Client: The target is a DinB family protein from an Anaerolineales bacterium: MTPVEMLIDLIDFNADWLKKELAEMSDELLVWRPDPGANNINNTVWHVSRMLDIFQTRFLDGKGQEDELYFADGWAEKLGYDSRGIGMMGMGSLIGYTAEEMQAIPTFAMEPLLAYFDATHEATKAFLRALPADGLEQMRKGFSAEQPVYAWVRHVYLDEVRHLGEILAIQSMWQRQQAE

The starting design is a 66-residue minibinder: MQKVKFHPFFANPYYRDEDGNPKIITDEPKPLGDNIYHVRYIYAKKDPDDPNVYEIVESEEVVEVQ

How does it sit?

Consultant: All the structures and binding effects here are computed, not measured. The binder's loop residue Phe10 rests among target Met51, Phe55, Phe59, Met91, Phe143 and His155. The binder's strands gather Phe9, Tyr14, Pro22, Ile24, Ile42, Ala44 and Ile56 around a target loop carrying Met88 and Met89. Binder Tyr54 hydrogen-bonds to target Gln65, and binder Asn52 to the backbone of target Asp82 and Arg84.

Client: With that as the incumbent, what does Y14F+I24A do?

Consultant: Predicted binding is weaker. Binder Tyr14 and Ile24 both lean on target Met88, and the isoleucine also reaches Met89. Trimming it may uncover those methionines, but the variant has no reliable pose, and the lost tyrosine hydroxyl could matter too.

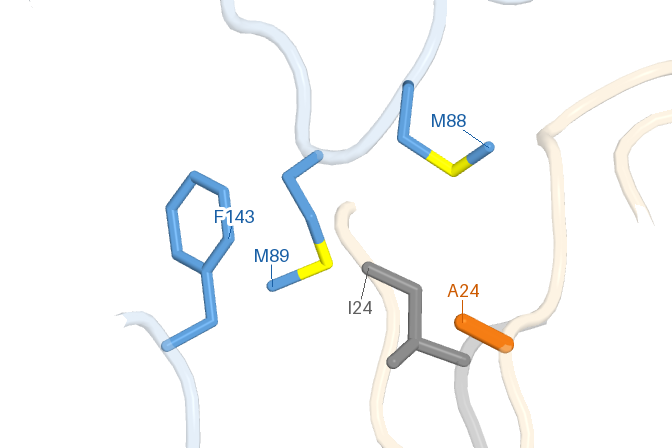
I24A overlaid on the earlier pose, with the old side chain gray, the new one orange, and target Met88, Met89 and Phe143 blue. Only one of the repeated predictions is pictured each time, with dashes for its possible hydrogen bonds; the text follows the consensus of the predictions, so the two can differ.

Client: What about N12F+Y54F?

Consultant: Predicted binding is essentially unchanged, so the incumbent stays. Binder Asn12 only grazes the target, whereas Phe12 reaches its Phe55, Phe59, Met88 and Phe143. However, binder Phe54 lacks the hydroxyl that bonds to target Gln65, and binder Phe9 loses much of its packing. Gains and losses may cancel.

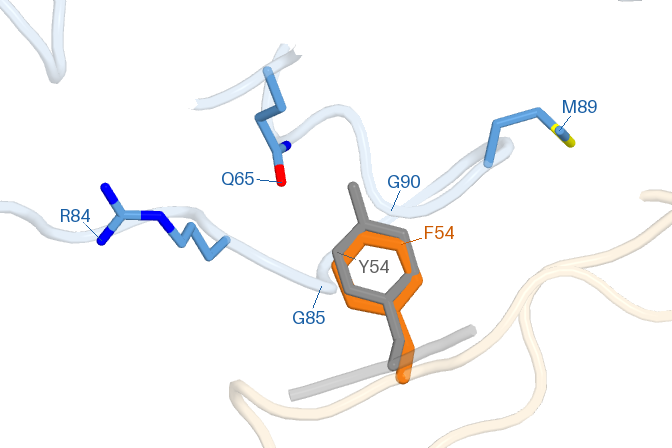
Y54F beside target Gln65, Gly85 and Gly90.

Client: And I24A+T26V?

Consultant: It is predicted to bind worse. Binder Ile24 again loses bulk beside the target methionines, while loop residue Thr26 gives up its hydroxyl next to target Ser144. No dependable pose emerges, and neither mutation is tested alone.

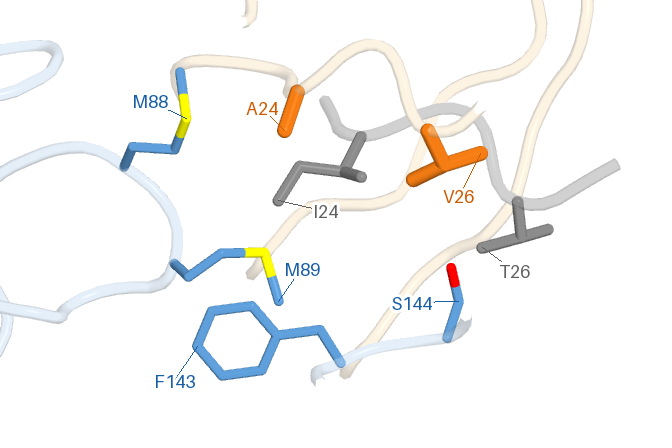
I24A+T26V near target Met88, Met89, Phe143 and Ser144.

Client: How does F10W+Y14N fare?

Consultant: Predicted binding is reduced. Tryptophan may be too large for the hydrophobic site around binder Phe10, and asparagine offers target Met88 less surface than binder Tyr14 does. Both are inferences, since the variant's placement is uncertain.

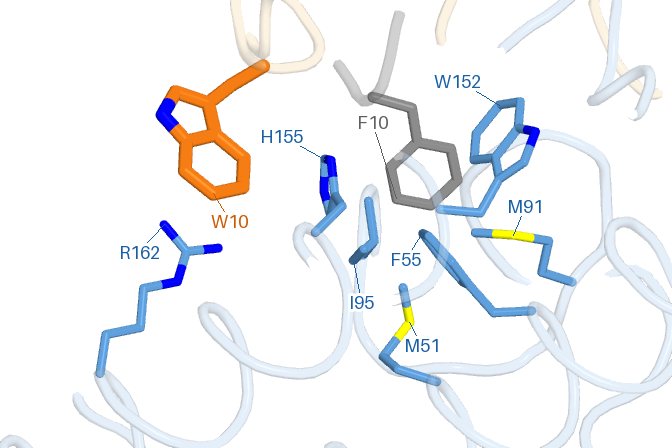
F10W overlaid on the earlier pose, among target Met51, Phe55, Met91 and His155.

Client: What comes of I24M+Y43R+Y54R+I56A?

Consultant: Weaker predicted binding, with no settled pose. The binder gives up the Tyr54 ring that lies over target Gly85 and Gly90, and alters two isoleucines touching target Met89. Binder Tyr43 only brushes that methionine, though arginine there adds charge. Any of these could contribute.

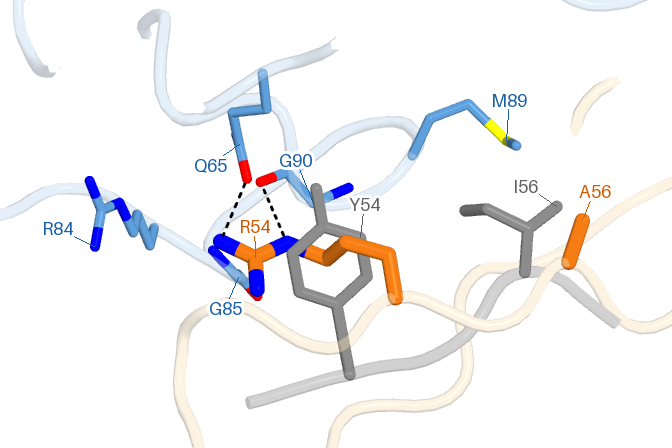
Y54R+I56A near target Gln65, Gly85, Met89 and Gly90.

Client: The next round is H7L+F10L+T26V+N52D.

Consultant: This variant is predicted to bind worse and cannot be placed reliably. Binder His7 has no lasting contact, and Thr26 meets target Ser144. Leucine may fill the site of binder Phe10 less well, while aspartate at binder position 52 could repel target Asp82.

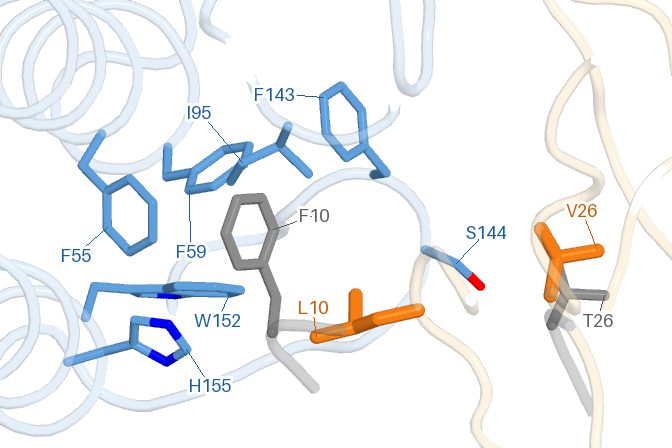
F10L+T26V overlaid on the earlier pose, with target Phe55, Phe59, Ser144 and His155.

Client: What happens with N12Q+A44T?

Consultant: Predicted binding is reduced. Binder position 12 grows longer beside target Ser144 and Ala145, and binder position 44 gains a hydroxyl beside target Met89. A polar group may suit that methionine poorly, but without a trustworthy pose the cause stays open.

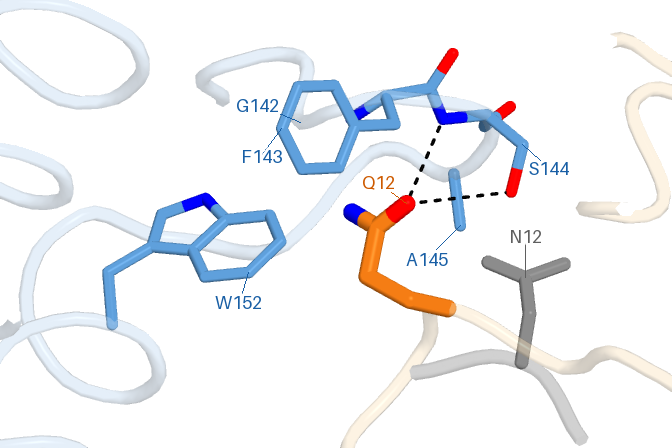
N12Q near target Phe143, Ser144 and Ala145.

Client: And I42V+N52M+Y54F+I56V?

Consultant: Predicted binding is weaker. The valines shorten two binder side chains that touch target Met89, while the other mutations remove polar groups where the incumbent bonds to target Gln65, Asp82 and Arg84. Modest losses may add up, though no clear pose confirms it.

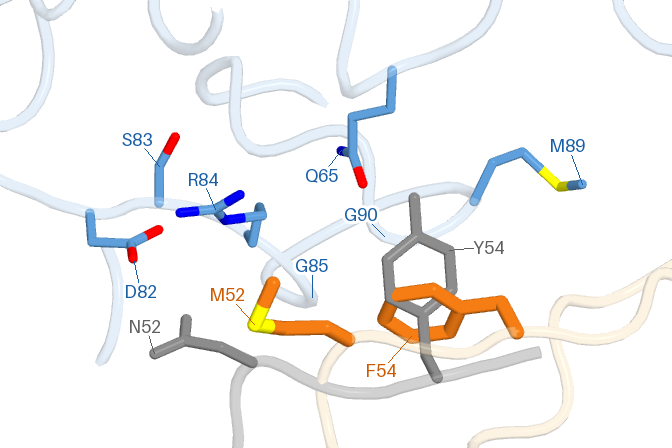
N52M+Y54F beside target Gln65, Asp82 and Arg84.

Client: How about F10I+I24A+Y54R+I56V?

Consultant: The prediction is for worse binding, with the placement unresolved. The binder loses aromatic rings at positions 10 and 54, plus bulk around target Met89, which plausibly thins several parts of the interface at once.

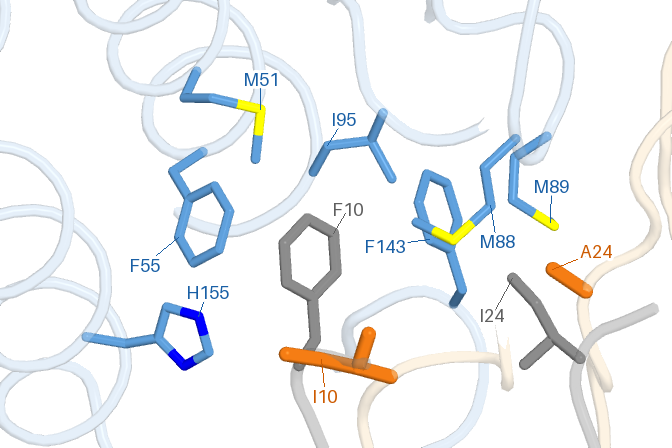
F10I+I24A with target Met51, Phe55, Met88 and Met89.

Client: What does Y14V+Y54L give?

Consultant: Reduced predicted binding. Both binder tyrosines become smaller aliphatic residues. Valine may fall short of target Met88, and leucine cannot hydrogen-bond to target Gln65, though the new contacts are too uncertain to describe.

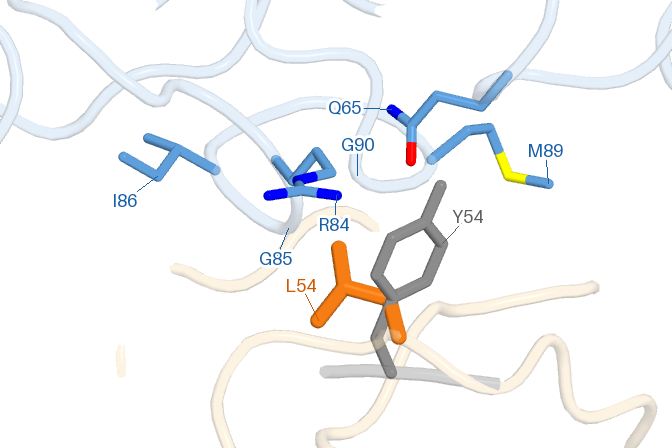
Y54L overlaid on the earlier pose, near target Gln65, Gly85 and Gly90.

Client: And F9L+I24L?

Consultant: It is predicted to bind worse, so the starting design remains the incumbent. Binder Phe9 nestles among target Met88, Met91, Ile95 and Phe143, and binder Ile24 covers target Met88 and Met89. Both replacements are hydrophobic, yet no firm pose results, suggesting that shape matters as well.

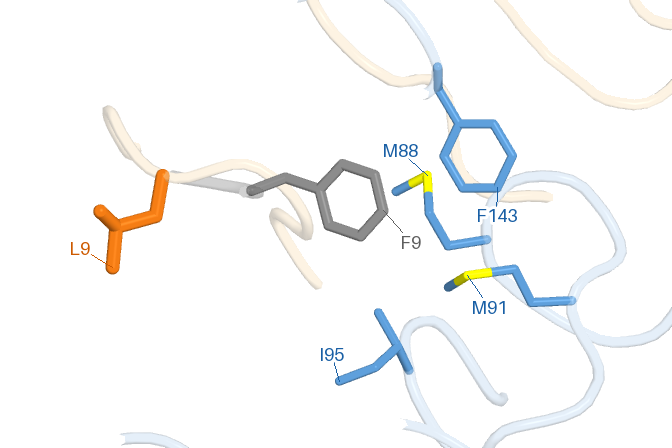
F9L among target Met88, Met91, Ile95 and Phe143.

Client: What about A11G+N12V+A44I+N52R?

Consultant: Predicted binding is stronger, and this becomes the incumbent. Binder Arg52 trades the asparagine's hydrogen bonds for a salt bridge with target Asp82, despite the like charge of target Arg84 nearby. Binder Val12 settles against target Ala145, Ile44 brings a larger side chain to target Met89, and Gly11 now only skims target Gln147. Some packing is lost elsewhere, including binder Phe9 against target Ile95. The salt bridge and added hydrophobic bulk may outweigh that, but the four mutations share the credit.

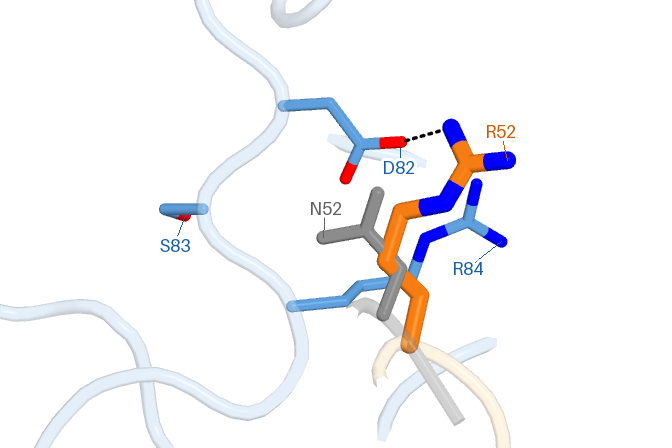
N52R beside target Asp82, Ser83 and Arg84.

Client: From there, how does F10S+G11L+I44M+I56W do?

Consultant: Predicted binding is far weaker, and no convincing pose remains. Serine cannot replace the binder's Phe10 ring against target Met51 and Phe55. Leucine at position 11 may crowd the binder's loop, while the other two mutations reshape its surface against target Met89.

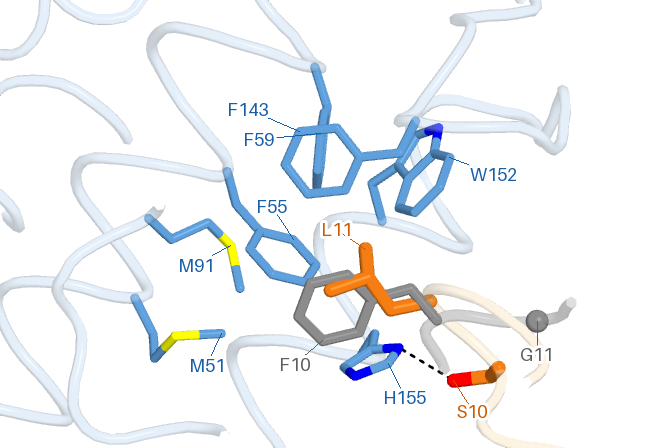
F10S+G11L among target Met51, Phe55, Phe59 and His155.

Client: And P22A+I56E?

Consultant: This is predicted to bind far better, and both mutations carry forward. Binder Ala22 keeps the proline's contact with target Met88, while binder Glu56 leaves target Met89 and only grazes Phe143. Those contacts hardly explain the gain. Elsewhere, the backbone of binder Phe10 now hydrogen-bonds to target Gln147 and His155, although that residue loses touch with target Phe59 and Met91, and binder Phe9 regains target Ile95. The binder may be seated more favorably, through either mutation or both.

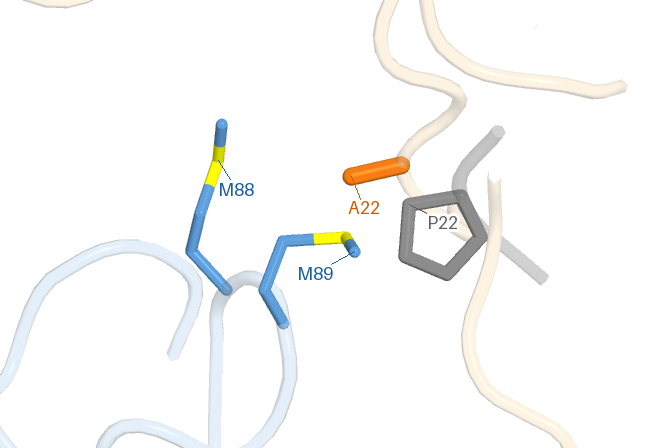
P22A next to target Met88 and Met89.

Client: What does A22L+I42K do?

Consultant: It leaves predicted binding about the same, and the incumbent holds. Binder Leu22 extends to target Gly87 and Gly96. Binder Lys42 still touches target Met89 and bonds to the backbone of target Phe143, but lies near the like charge of target Lys141. Binder Phe10 also loses its backbone hydrogen bonds, perhaps offsetting the additions.

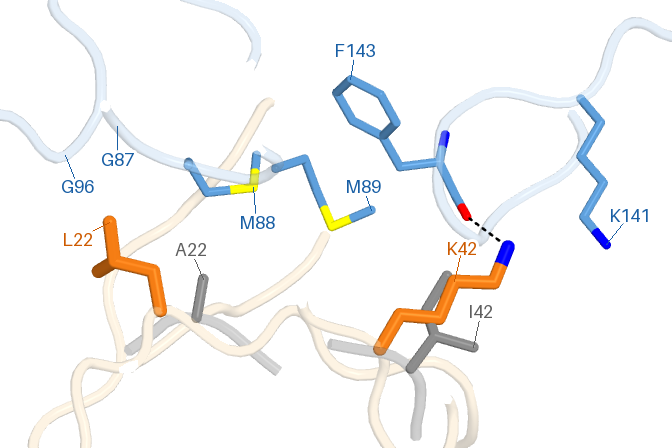
A22L+I42K with target Met88, Met89, Lys141 and Phe143.

Client: The next round is G11Y+Y43F.

Consultant: Predicted binding is greatly reduced. Where glycine scarcely meets the target, binder Tyr11 lies against its Gln147, Ala151, Trp152 and His155, bonding to Arg154 and the Ala151 backbone. Yet binder Phe10 loses its backbone hydrogen bonds and its contact with target Asp159. Binder position 43 only brushes target Met89 either way. The new tyrosine may displace the loop, so extra contacts need not help.

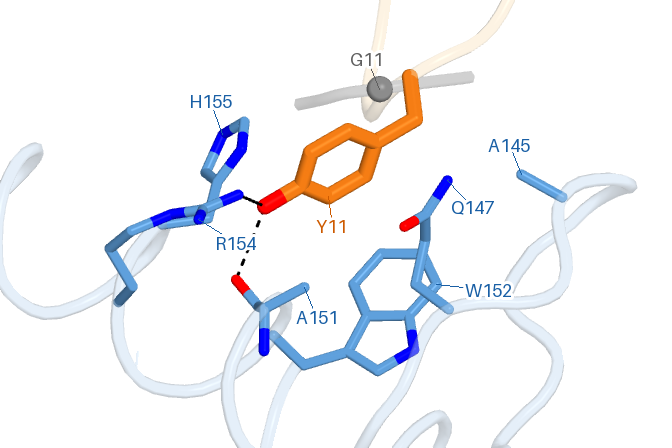
G11Y among target Gln147, Ala151, Trp152, Arg154 and His155.

Client: How about P8L+K30E?

Consultant: Predicted binding is improved, making this the incumbent. Neither of these binder strand positions touches the target steadily, before or after, so contacts do not explain it. Replacing proline might regularize the strand leading to binder Phe9, or the charge reversal might help, but both ideas are conjecture.

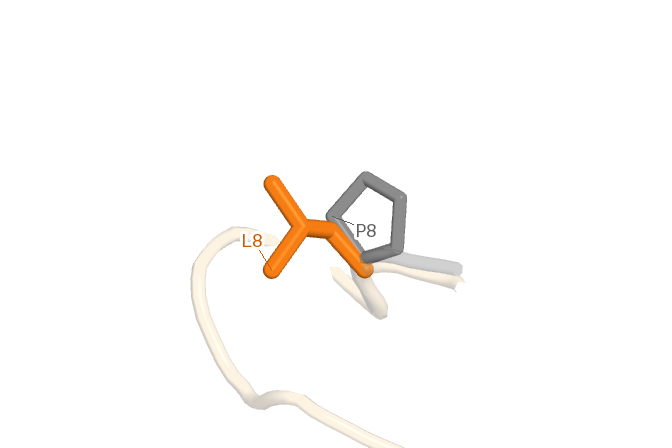
P8L, with no target residue close enough to draw.

Client: And M1P+F10G+G11A+I44A?

Consultant: That variant is predicted to bind far worse, with no reliable placement. Binder Met1 has no steady contact, but removing the Phe10 ring would vacate its site by target Met51 and Phe55. The binder also gains a methyl at position 11 and loses bulk against target Met89, so the blame cannot be apportioned.

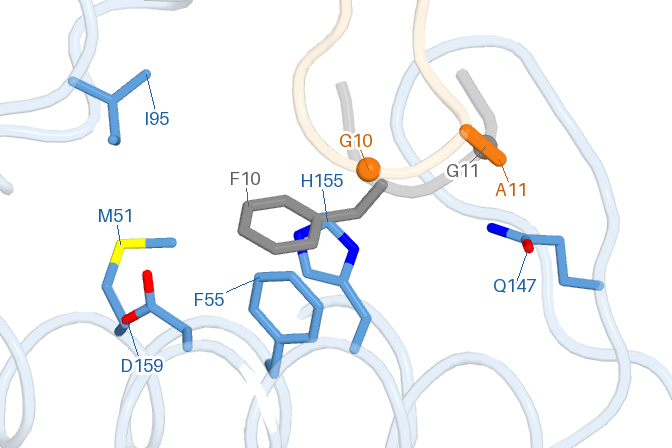
F10G+G11A near target Met51, Phe55, Gln147, His155 and Asp159.

Client: Which design comes out best overall?

Consultant: The one carrying P8L+A11G+N12V+P22A+K30E+A44I+N52R+I56E, which has a well-defined modelled interface and is predicted to bind far better than the start: MQKVKFHLFFGVPYYRDEDGNAKIITDEPEPLGDNIYHVRYIYIKKDPDDPRVYEEVESEEVVEVQ

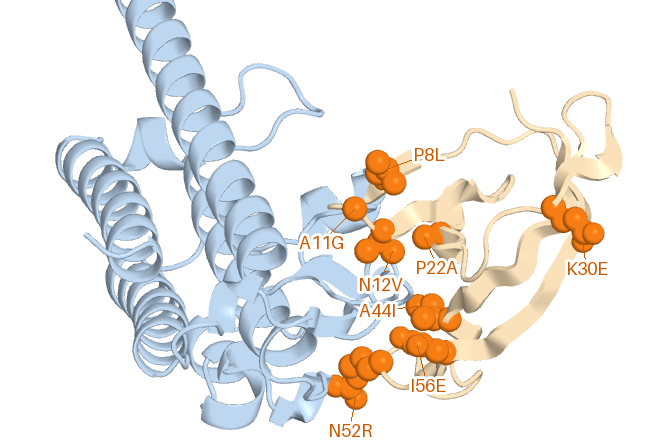
The final complex, with the target pale blue, the binder pale orange, and side chains that differ from the start as orange spheres.

Client: So what does this target want from a binder?

Consultant: The predictions favor phenylalanines at binder positions 9 and 10, the first against target Met51, Met88, Met91 and Ile95, the second against target Met51, Phe55, His155 and Asp159. They favor a loop whose backbone can bond to target Gln147 and His155, with glycine at binder position 11, followed by Val12 against target Phe143, Ala145 and Trp152.

Around target Met88 and Met89, they favor hydrophobic cover from binder Tyr14, Ala22, Ile24, Ile42 and Ile44, although position 56 accepts glutamate and position 42 tolerates lysine. The preferred polar partners are binder Arg52 for target Asp82 and binder Tyr54 for target Gln65.

They argue against replacing either phenylalanine, crowding binder position 11, shrinking Ile24, or removing the rings at positions 14 and 54. Since every round combines mutations, these preferences are inferred from combinations, and none is established for a position alone.